Student: A helical phenylalanine, with loops nearby, marks this site on Tum1, a probable 3-mercaptopyruvate sulfurtransferase from Schizosaccharomyces pombe. What does such a surface need from an 80-residue minibinder?

The target sequence is: MFSVGKKISFILPIKGVLQKLKDNAQKTVLLDATWYLPTDTKNGKKEYLESRLPGAQYFDIDEAKDHKNPLPHMLPPADEFASYVGKLGIDRNTNVIIYDRKGFFSSPRVFWTFKVFGHEHVFLFPNAFNAWKTEGLELETGEPRTPKPVVYEGAKLNKDLVASFDDIVKVIESPDAAGVHIVDARAHERFLGNVPESRPGLASGHIPTSINIPFTETTAAGITAPKPEEDLEKVFSSHGLTDKSVPIITSCGSGVTASVLFAALKECGFKDVRVYDESWSGYGKRANEDSSLLATGP

The starting binder is: DKYVRIRISGVDPELLRKFAEEVQRIAEKYGVKVEIYVDGDTIEITLRGLSEDTAEWLILELRFLAYELGIKVEVEFRKE

Structure prediction before any mutation:
Amino acid sequence: MFSVGKKISFILPIKGVLQKLKDNAQKTVLLDATWYLPTDTKNGKKEYLESRLPGAQYFDIDEAKDHKNPLPHMLPPADEFASYVGKLGIDRNTNVIIYDRKGFFSSPRVFWTFKVFGHEHVFLFPNAFNAWKTEGLELETGEPRTPKPVVYEGAKLNKDLVASFDDIVKVIESPDAAGVHIVDARAHERFLGNVPESRPGLASGHIPTSINIPFTETTAAGITAPKPEEDLEKVFSSHGLTDKSVPIITSCGSGVTASVLFAALKECGFKDVRVYDESWSGYGKRANEDSSLLATGP
Amino acid sequence: DKYVRIRISGVDPELLRKFAEEVQRIAEKYGVKVEIYVDGDTIEITLRGLSEDTAEWLILELRFLAYELGIKVEVEFRKE
Repeated sequence: MFSVGKKISFILPIKGVLQKLKDNAQKTVLLDATWYLPTDTKNGKKEYLESRLPGAQYFDIDEAKDHKNPLPHMLPPADEFASYVGKLGIDRNTNVIIYDRKGFFSSPRVFWTFKVFGHEHVFLFPNAFNAWKTEGLELETGEPRTPKPVVYEGAKLNKDLVASFDDIVKVIESPDAAGVHIVDARAHERFLGNVPESRPGLASGHIPTSINIPFTETTAAGITAPKPEEDLEKVFSSHGLTDKSVPIITSCGSGVTASVLFAALKECGFKDVRVYDESWSGYGKRANEDSSLLATGP
Repeated sequence: DKYVRIRISGVDPELLRKFAEEVQRIAEKYGVKVEIYVDGDTIEITLRGLSEDTAEWLILELRFLAYELGIKVEVEFRKE
């Protein structure tokens, strides 16, 4: 039985999005967070420049990162996050509604990023382009609007939403005492260690004690939206995740699809969810050098 | 009829074999028909018998698998 507390969903249907866009009392900014794998022929920034939801700004996951860290997509420093979003016209009181063209793929990473830096007025709009067109609404074309820059104050990393390598080590060294589930969003064959990693120097396998929930188990076919909450609960319970108070750390290859699981778990009311930002890109290198960090198989 | 087509060339044969094996496991899971054609140094994999929603999901999974293996692929979706 769920708790009596009222759940407020951060996943908005189109009517909720339109209501926030029409509200003159509080500024709302749409963010296009479209990102494709490096092997994809599509480019999110290029598509944004051709068309977008009216007034949307582009959030570039590959630009808003820690440029001094060789690992992919690592969180930027708090002051660089603040500067980046301030140039998009976003201050601490701005409603931020995030979509991506695939529906529910890269937008959860940006959602998590805002949450990490203490931005509470942040929402996801899955299936945005299809929903927009179904409502008979037109896209914006031509030159994107240049927002008036603002100062973003008070960006500070919330350690309760981010897991470090040291956090992972504590879990695997004392799994019963830690009481933490590590959940791997990667494809099953990568988790098992049955395929080589594409990046050199990475071990094939997974973090000891972790369980595998490929992120596509939490999405509708074609990744256009998350599954309904009742179906998400079945996915998680089938993997032994039933106690909403137990801490969870999500991981993947580089932190993008781990954020899909983060959003799905939070939607189901899991209270303590963190993303391991390094994911396999950092961990797999260490595990290649230290076999006590590596597990393979089921 | 709808199909997804993947073309791959210039790839280490061991990686190509592992990619094709995973594609077949995915196809079996969803009841999708797989056809594999080899033409010189190019392999072409065609997935048939799928809905548009299934095709979008499969294309993402295939691109993700290709990225993880370091394989560049050309992916095409068509309605006949």

Tutor: All structures and binding effects here are computed, not measured. The starting binder has no reliable pose on the target. Each variant is made from and compared with the baseline, the best design so far.

Student: What does the replacement Phe64Tyr do in the binder's second helix?

Tutor: The variant is expected to be a far stronger binder and becomes the baseline. A defined pose appears, with Tyr64 against the target's Phe105, Phe215 and Thr216. Tyrosine adds only a hydroxyl, so a ring with a polar edge may suit this mix of aromatic side chains and threonine.

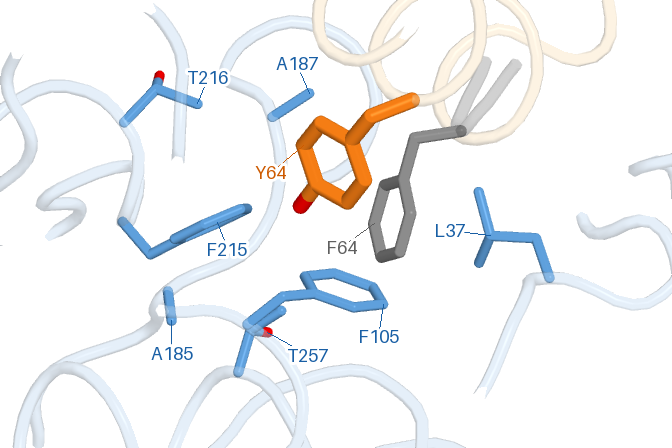
Phe64Tyr, with the old side chain gray, the new one orange and target residues blue, including Phe105, Phe215 and Thr216. Dashes in these pictures mark polar contacts in a single prediction; the text counts only contacts that most of the models share.

Student: What about Leu15Ile and Lys18Met in the first helix, with Tyr64Phe?

Tutor: That variant underperforms in silico by a wide margin, so the baseline stays. Previously, binder Leu15 touches target Val195, and binder Lys18 forms a salt bridge with target Glu189. Now no dependable pose remains. Methionine cannot supply that charge, but the three effects are not separated.

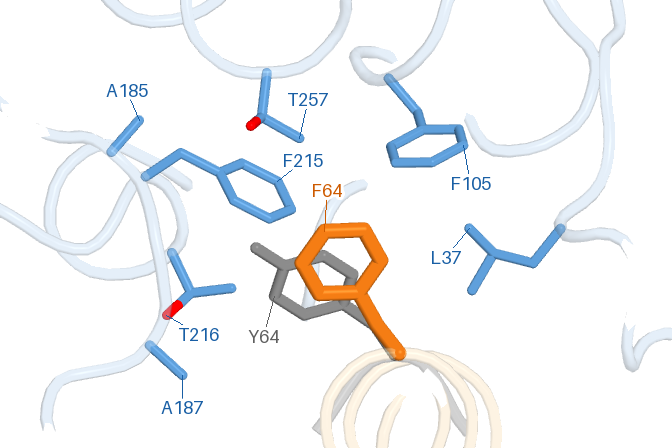
Tyr64Phe, with target residues including Phe105, Phe215 and Thr216.

Student: And Trp57Phe with Tyr64Phe, both in the second helix?

Tutor: It is far inferior by the score and is dropped. The baseline's Trp57 rests against target Ala221, whereas this variant has no settled placement. Every design with Phe64 shares that problem, so the smaller ring at 57 need not be responsible.

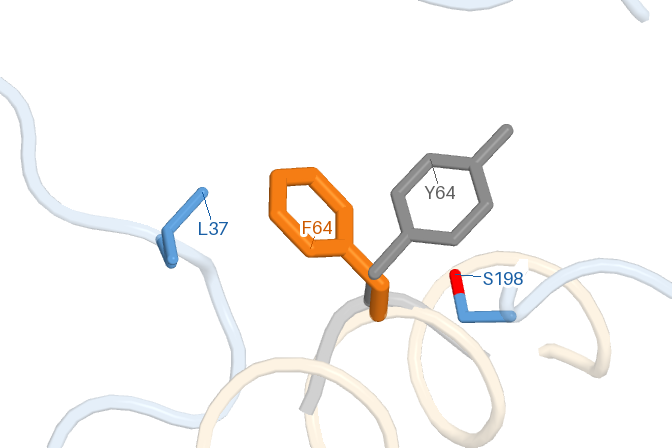
Tyr64Phe, with the old binder laid onto the new pose, and target Leu37 and Ser198.

Student: How does Glu22Trp in the first helix fare with Leu60Phe and Tyr64Trp in the second?

Tutor: It probably underperforms in silico, and the baseline holds. The pose shifts. Trp22 reaches target Val195, where glutamate has no lasting partner. Phe60 keeps target Ile223 and trades Lys102 for Phe105 and Phe215. Trp64 keeps target Phe215 and gains Leu37, but leaves Phe105 and Thr216. Binder Trp57 also loses target Ala221. Three larger side chains may be hard to seat together.

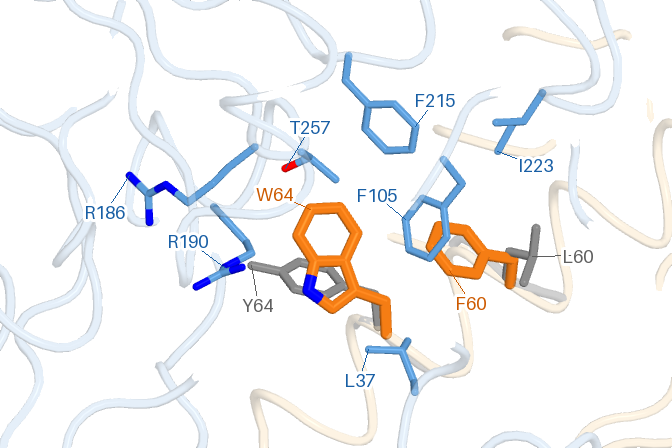
Tyr64Trp and Leu60Phe, with the old binder laid onto the new pose, and target residues including Leu37, Phe105, Phe215 and Ile223.

Student: What follows from Thr54Glu, Glu61Tyr and Tyr64Trp, all in the second helix?

Tutor: They are predicted to stabilize the complex greatly, and all carry forward. Trp64 retains tyrosine's partners and adds target Leu37 and Ala187. Tyr61 lies against target Thr216, where glutamate only grazes Thr216 and Gly222. Position 54 has no regular contact either way. Elsewhere, binder Asp53 and Glu56 form salt bridges with target Lys133 and Lys102, respectively, and binder Trp57 gains target Gly222. The two rings plausibly cover this surface more fully.

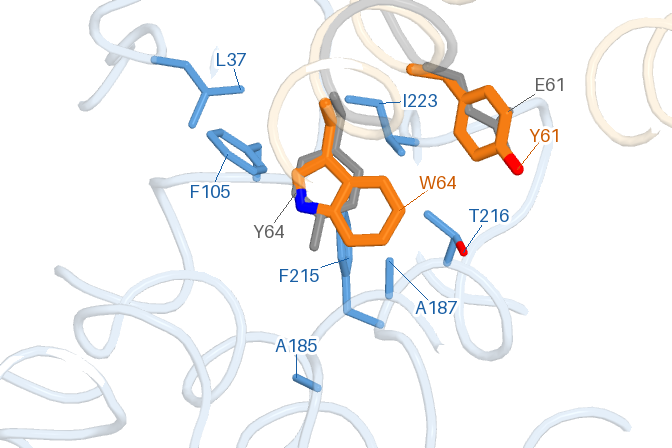
Tyr64Trp and Glu61Tyr, with target residues including Leu37, Phe105, Ala187, Phe215 and Thr216.

Student: What happens with Glu54Thr and Tyr61Glu?

Tutor: A much weaker binder is expected, so neither is kept. The pose becomes uncertain, which shows that Trp64 alone does not deliver the previous gain. Since Tyr61 touches target Thr216 and Glu54 has no steady partner, losing the tyrosine is the likelier cause. Glu61 does permit a pose alongside Tyr64, so the preference seems to depend on its neighbours.

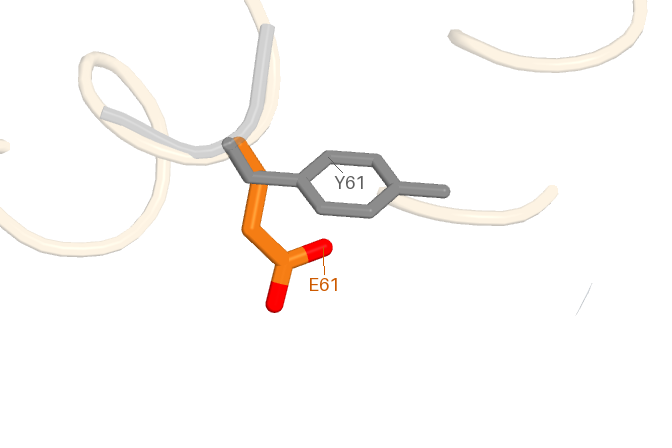
Tyr61Glu, with the old binder laid onto the new pose and no target residue close enough to draw.

Student: What about Val32Ile in a loop, with Leu60Phe and Leu69Met in the second helix?

Tutor: This variant is slightly superior by the score and becomes the baseline. Phe60 keeps target Tyr36 and Ile223 while exchanging Lys102 for Phe105. Met69 touches target Glu189 just as leucine does, and position 32 stays off the interface. Binder Asp53 gains a salt bridge to target Lys102. Aromatic packing at 60 may help, though no replacement is isolated.

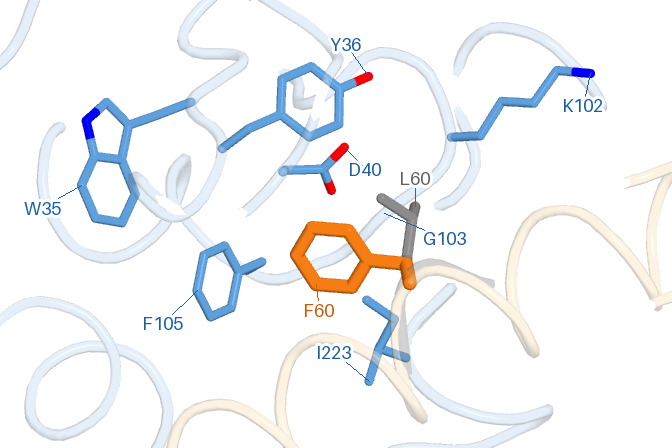
Leu60Phe, with target residues including Tyr36, Lys102, Phe105 and Ile223.

Student: And Glu22Gln in the first helix with Asp41Gly in a loop?

Tutor: Predicted binding is about the same, and the baseline remains. Neither position engages the target steadily, before or after. Changes elsewhere may cancel: for example, binder Tyr30 gains a hydrogen bond to the backbone of target Gly222, while binder Asp53 loses its bridge to target Lys102.

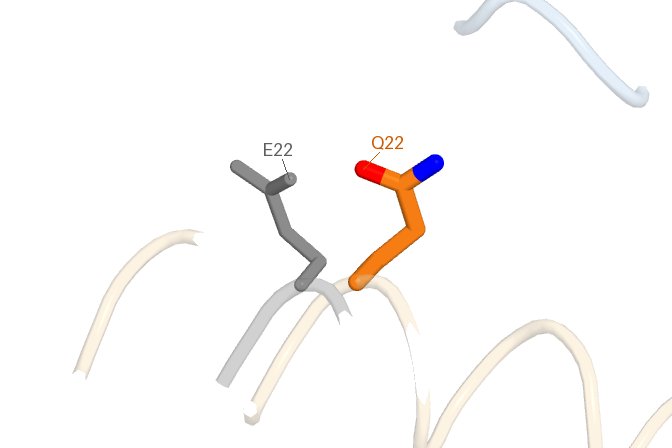
Glu22Gln, with no target residue close enough to draw.

Student: How about Leu15His in the first helix and Glu56Ile in the second?

Tutor: The pair is predicted to destabilize the complex and is discarded. His15 keeps target Val195 but exchanges Glu189 for Pro196. Ile56 gives up glutamate's packing and salt bridge with target Lys102. The bridges from binder Lys18 to target Glu189 and binder Asp53 to target Lys102 also vanish. Lost charge pairing seems to outweigh new packing by binder Phe60, Glu68 and Met69.

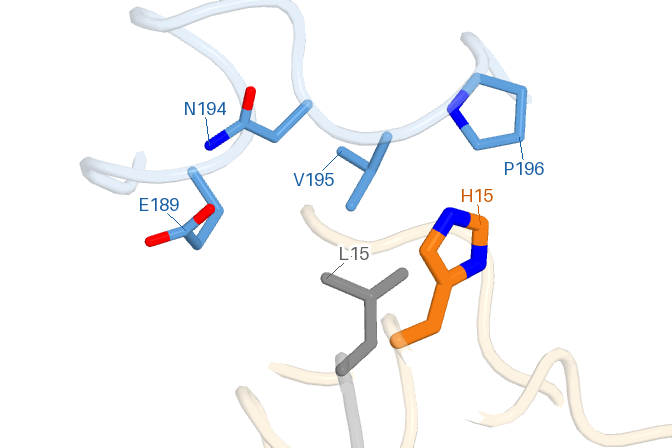
Leu15His, with target Glu189, Asn194, Val195 and Pro196.

Student: What does Asp53Tyr do in the second helix?

Tutor: It slightly outperforms the baseline in silico and is adopted. Aspartate's salt bridge with target Lys102 gives way to a hydrogen bond with target Asn127 and packing against Asn127, Asn130 and Thr224. Tyrosine offers these uncharged polar residues both surface and a hydrogen-bonding group, apparently a little more than repaying the lost bridge.

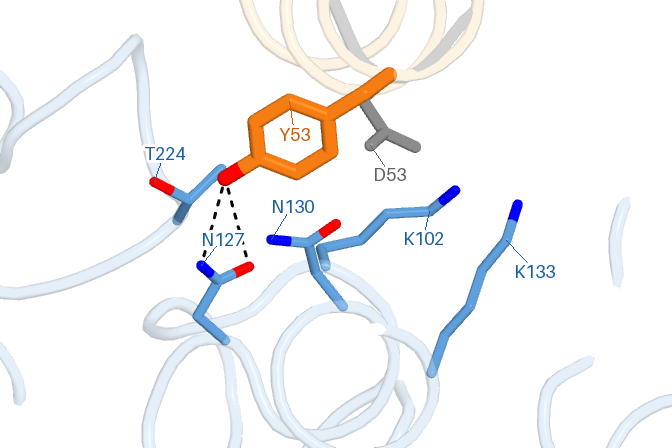
Asp53Tyr, with target Lys102, Asn127, Asn130, Lys133 and Thr224.

Student: And Thr46Val in the third strand?

Tutor: It is about level by the score and is not retained. Neither side chain holds a target contact. A few contacts fade elsewhere, including binder Tyr30's hydrogen bond to the backbone of target Ala221, with no evident cost.

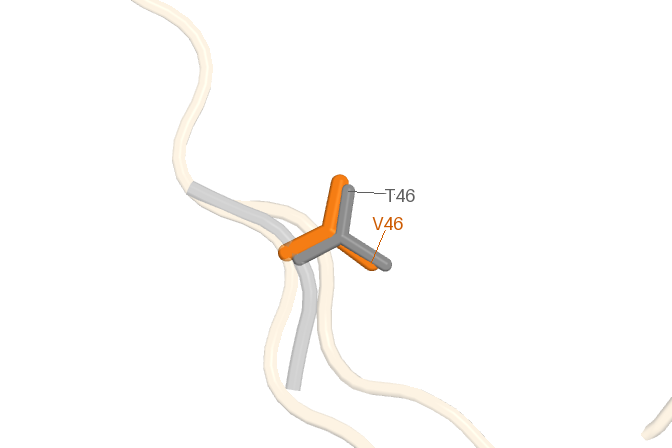
Thr46Val, with no target residue near enough to show.

Student: What comes of Phe60Val in the second helix?

Tutor: A similarly strong binder is expected, so Phe60 stays. Valine keeps target Lys102 and Ile223 but no longer reaches Tyr36 or Phe105. Binder Tyr61 gains target Gly222, while binder Tyr30 loses target Ala221 and binder Tyr53 no longer packs against target Asn127. The ring at 60 therefore looks dispensable, which cautions against crediting it for the earlier gain.

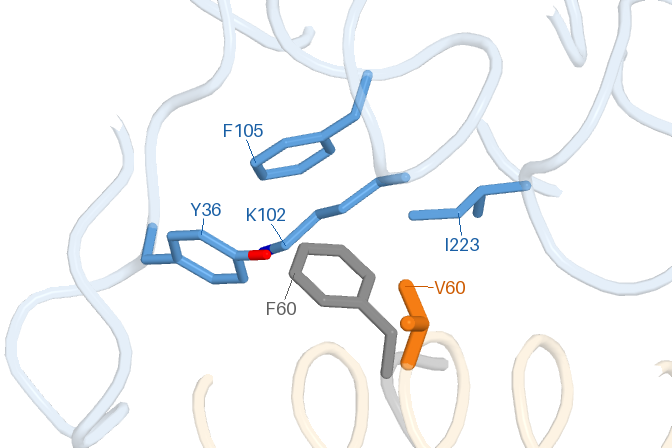
Phe60Val, with target Tyr36, Lys102, Phe105 and Ile223.

Student: What about Lys2Val in the first strand and Ser51Asp in a loop?

Tutor: The variant performs about equally in silico, leaving the baseline in place. Both positions lack lasting target contacts before and after, which may explain it.

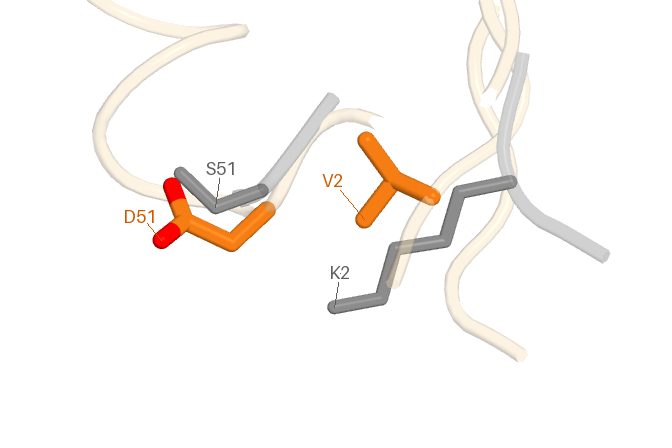
Lys2Val and Ser51Asp, with no target residue close enough to draw.

Student: And Glu44Thr in the third strand?

Tutor: The predicted stability of the complex hardly moves, and the replacement is not kept. Position 44 stays clear of the target, although binder Tyr53 loses its packing against target Asn127.

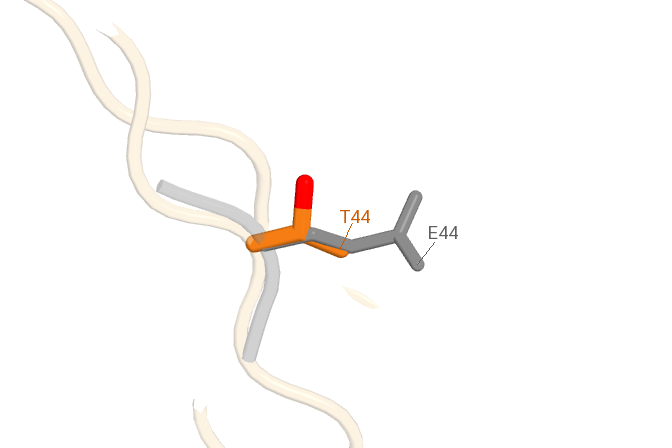
Glu44Thr, with no target residue near enough to show.

Student: Which design comes out best overall?

Tutor: The one carrying Val32Ile, Asp53Tyr, Thr54Glu, Leu60Phe, Glu61Tyr, Phe64Trp and Leu69Met. It has a confidently modelled interface and is expected to be a far stronger binder than the start.

Its sequence is: DKYVRIRISGVDPELLRKFAEEVQRIAEKYGIKVEIYVDGDTIEITLRGLSEYEAEWLIFYLRWLAYEMGIKVEVEFRKE

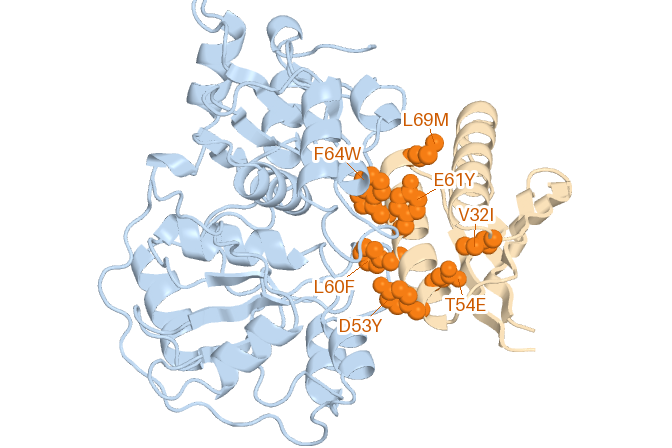
The whole final complex, with the target pale blue, the binder pale orange and side chains that differ from the start as orange spheres.

Student: So what does this target want from a binder?

Tutor: The predictions favor an aromatic face on the second helix. Trp64 covers target Leu37, Ala187, Phe215 and Thr216, accompanied by Tyr61 on Thr216. Binder Tyr53 hydrogen-bonds to target Asn127, Trp57 lies on the target's loop around Gly222, and Tyr67 meets target Leu37, Pro38 and Thr39. Position 60 accepts a large or small hydrophobic side chain against target Ile223.

Around that face, they favor complementary charges: binder Lys18 for target Glu189, Glu68 for target Arg190, and possibly Glu56 near target Lys102. From the first helix, Leu15 packs against target Val195 and Tyr30 hydrogen-bonds to the backbone of target Ala221.

They disfavor Phe64, Trp64 without the accompanying Tyr61 and Glu54, and combinations that strip several salt bridges. The strand and loop replacements tried away from the interface appear to matter little.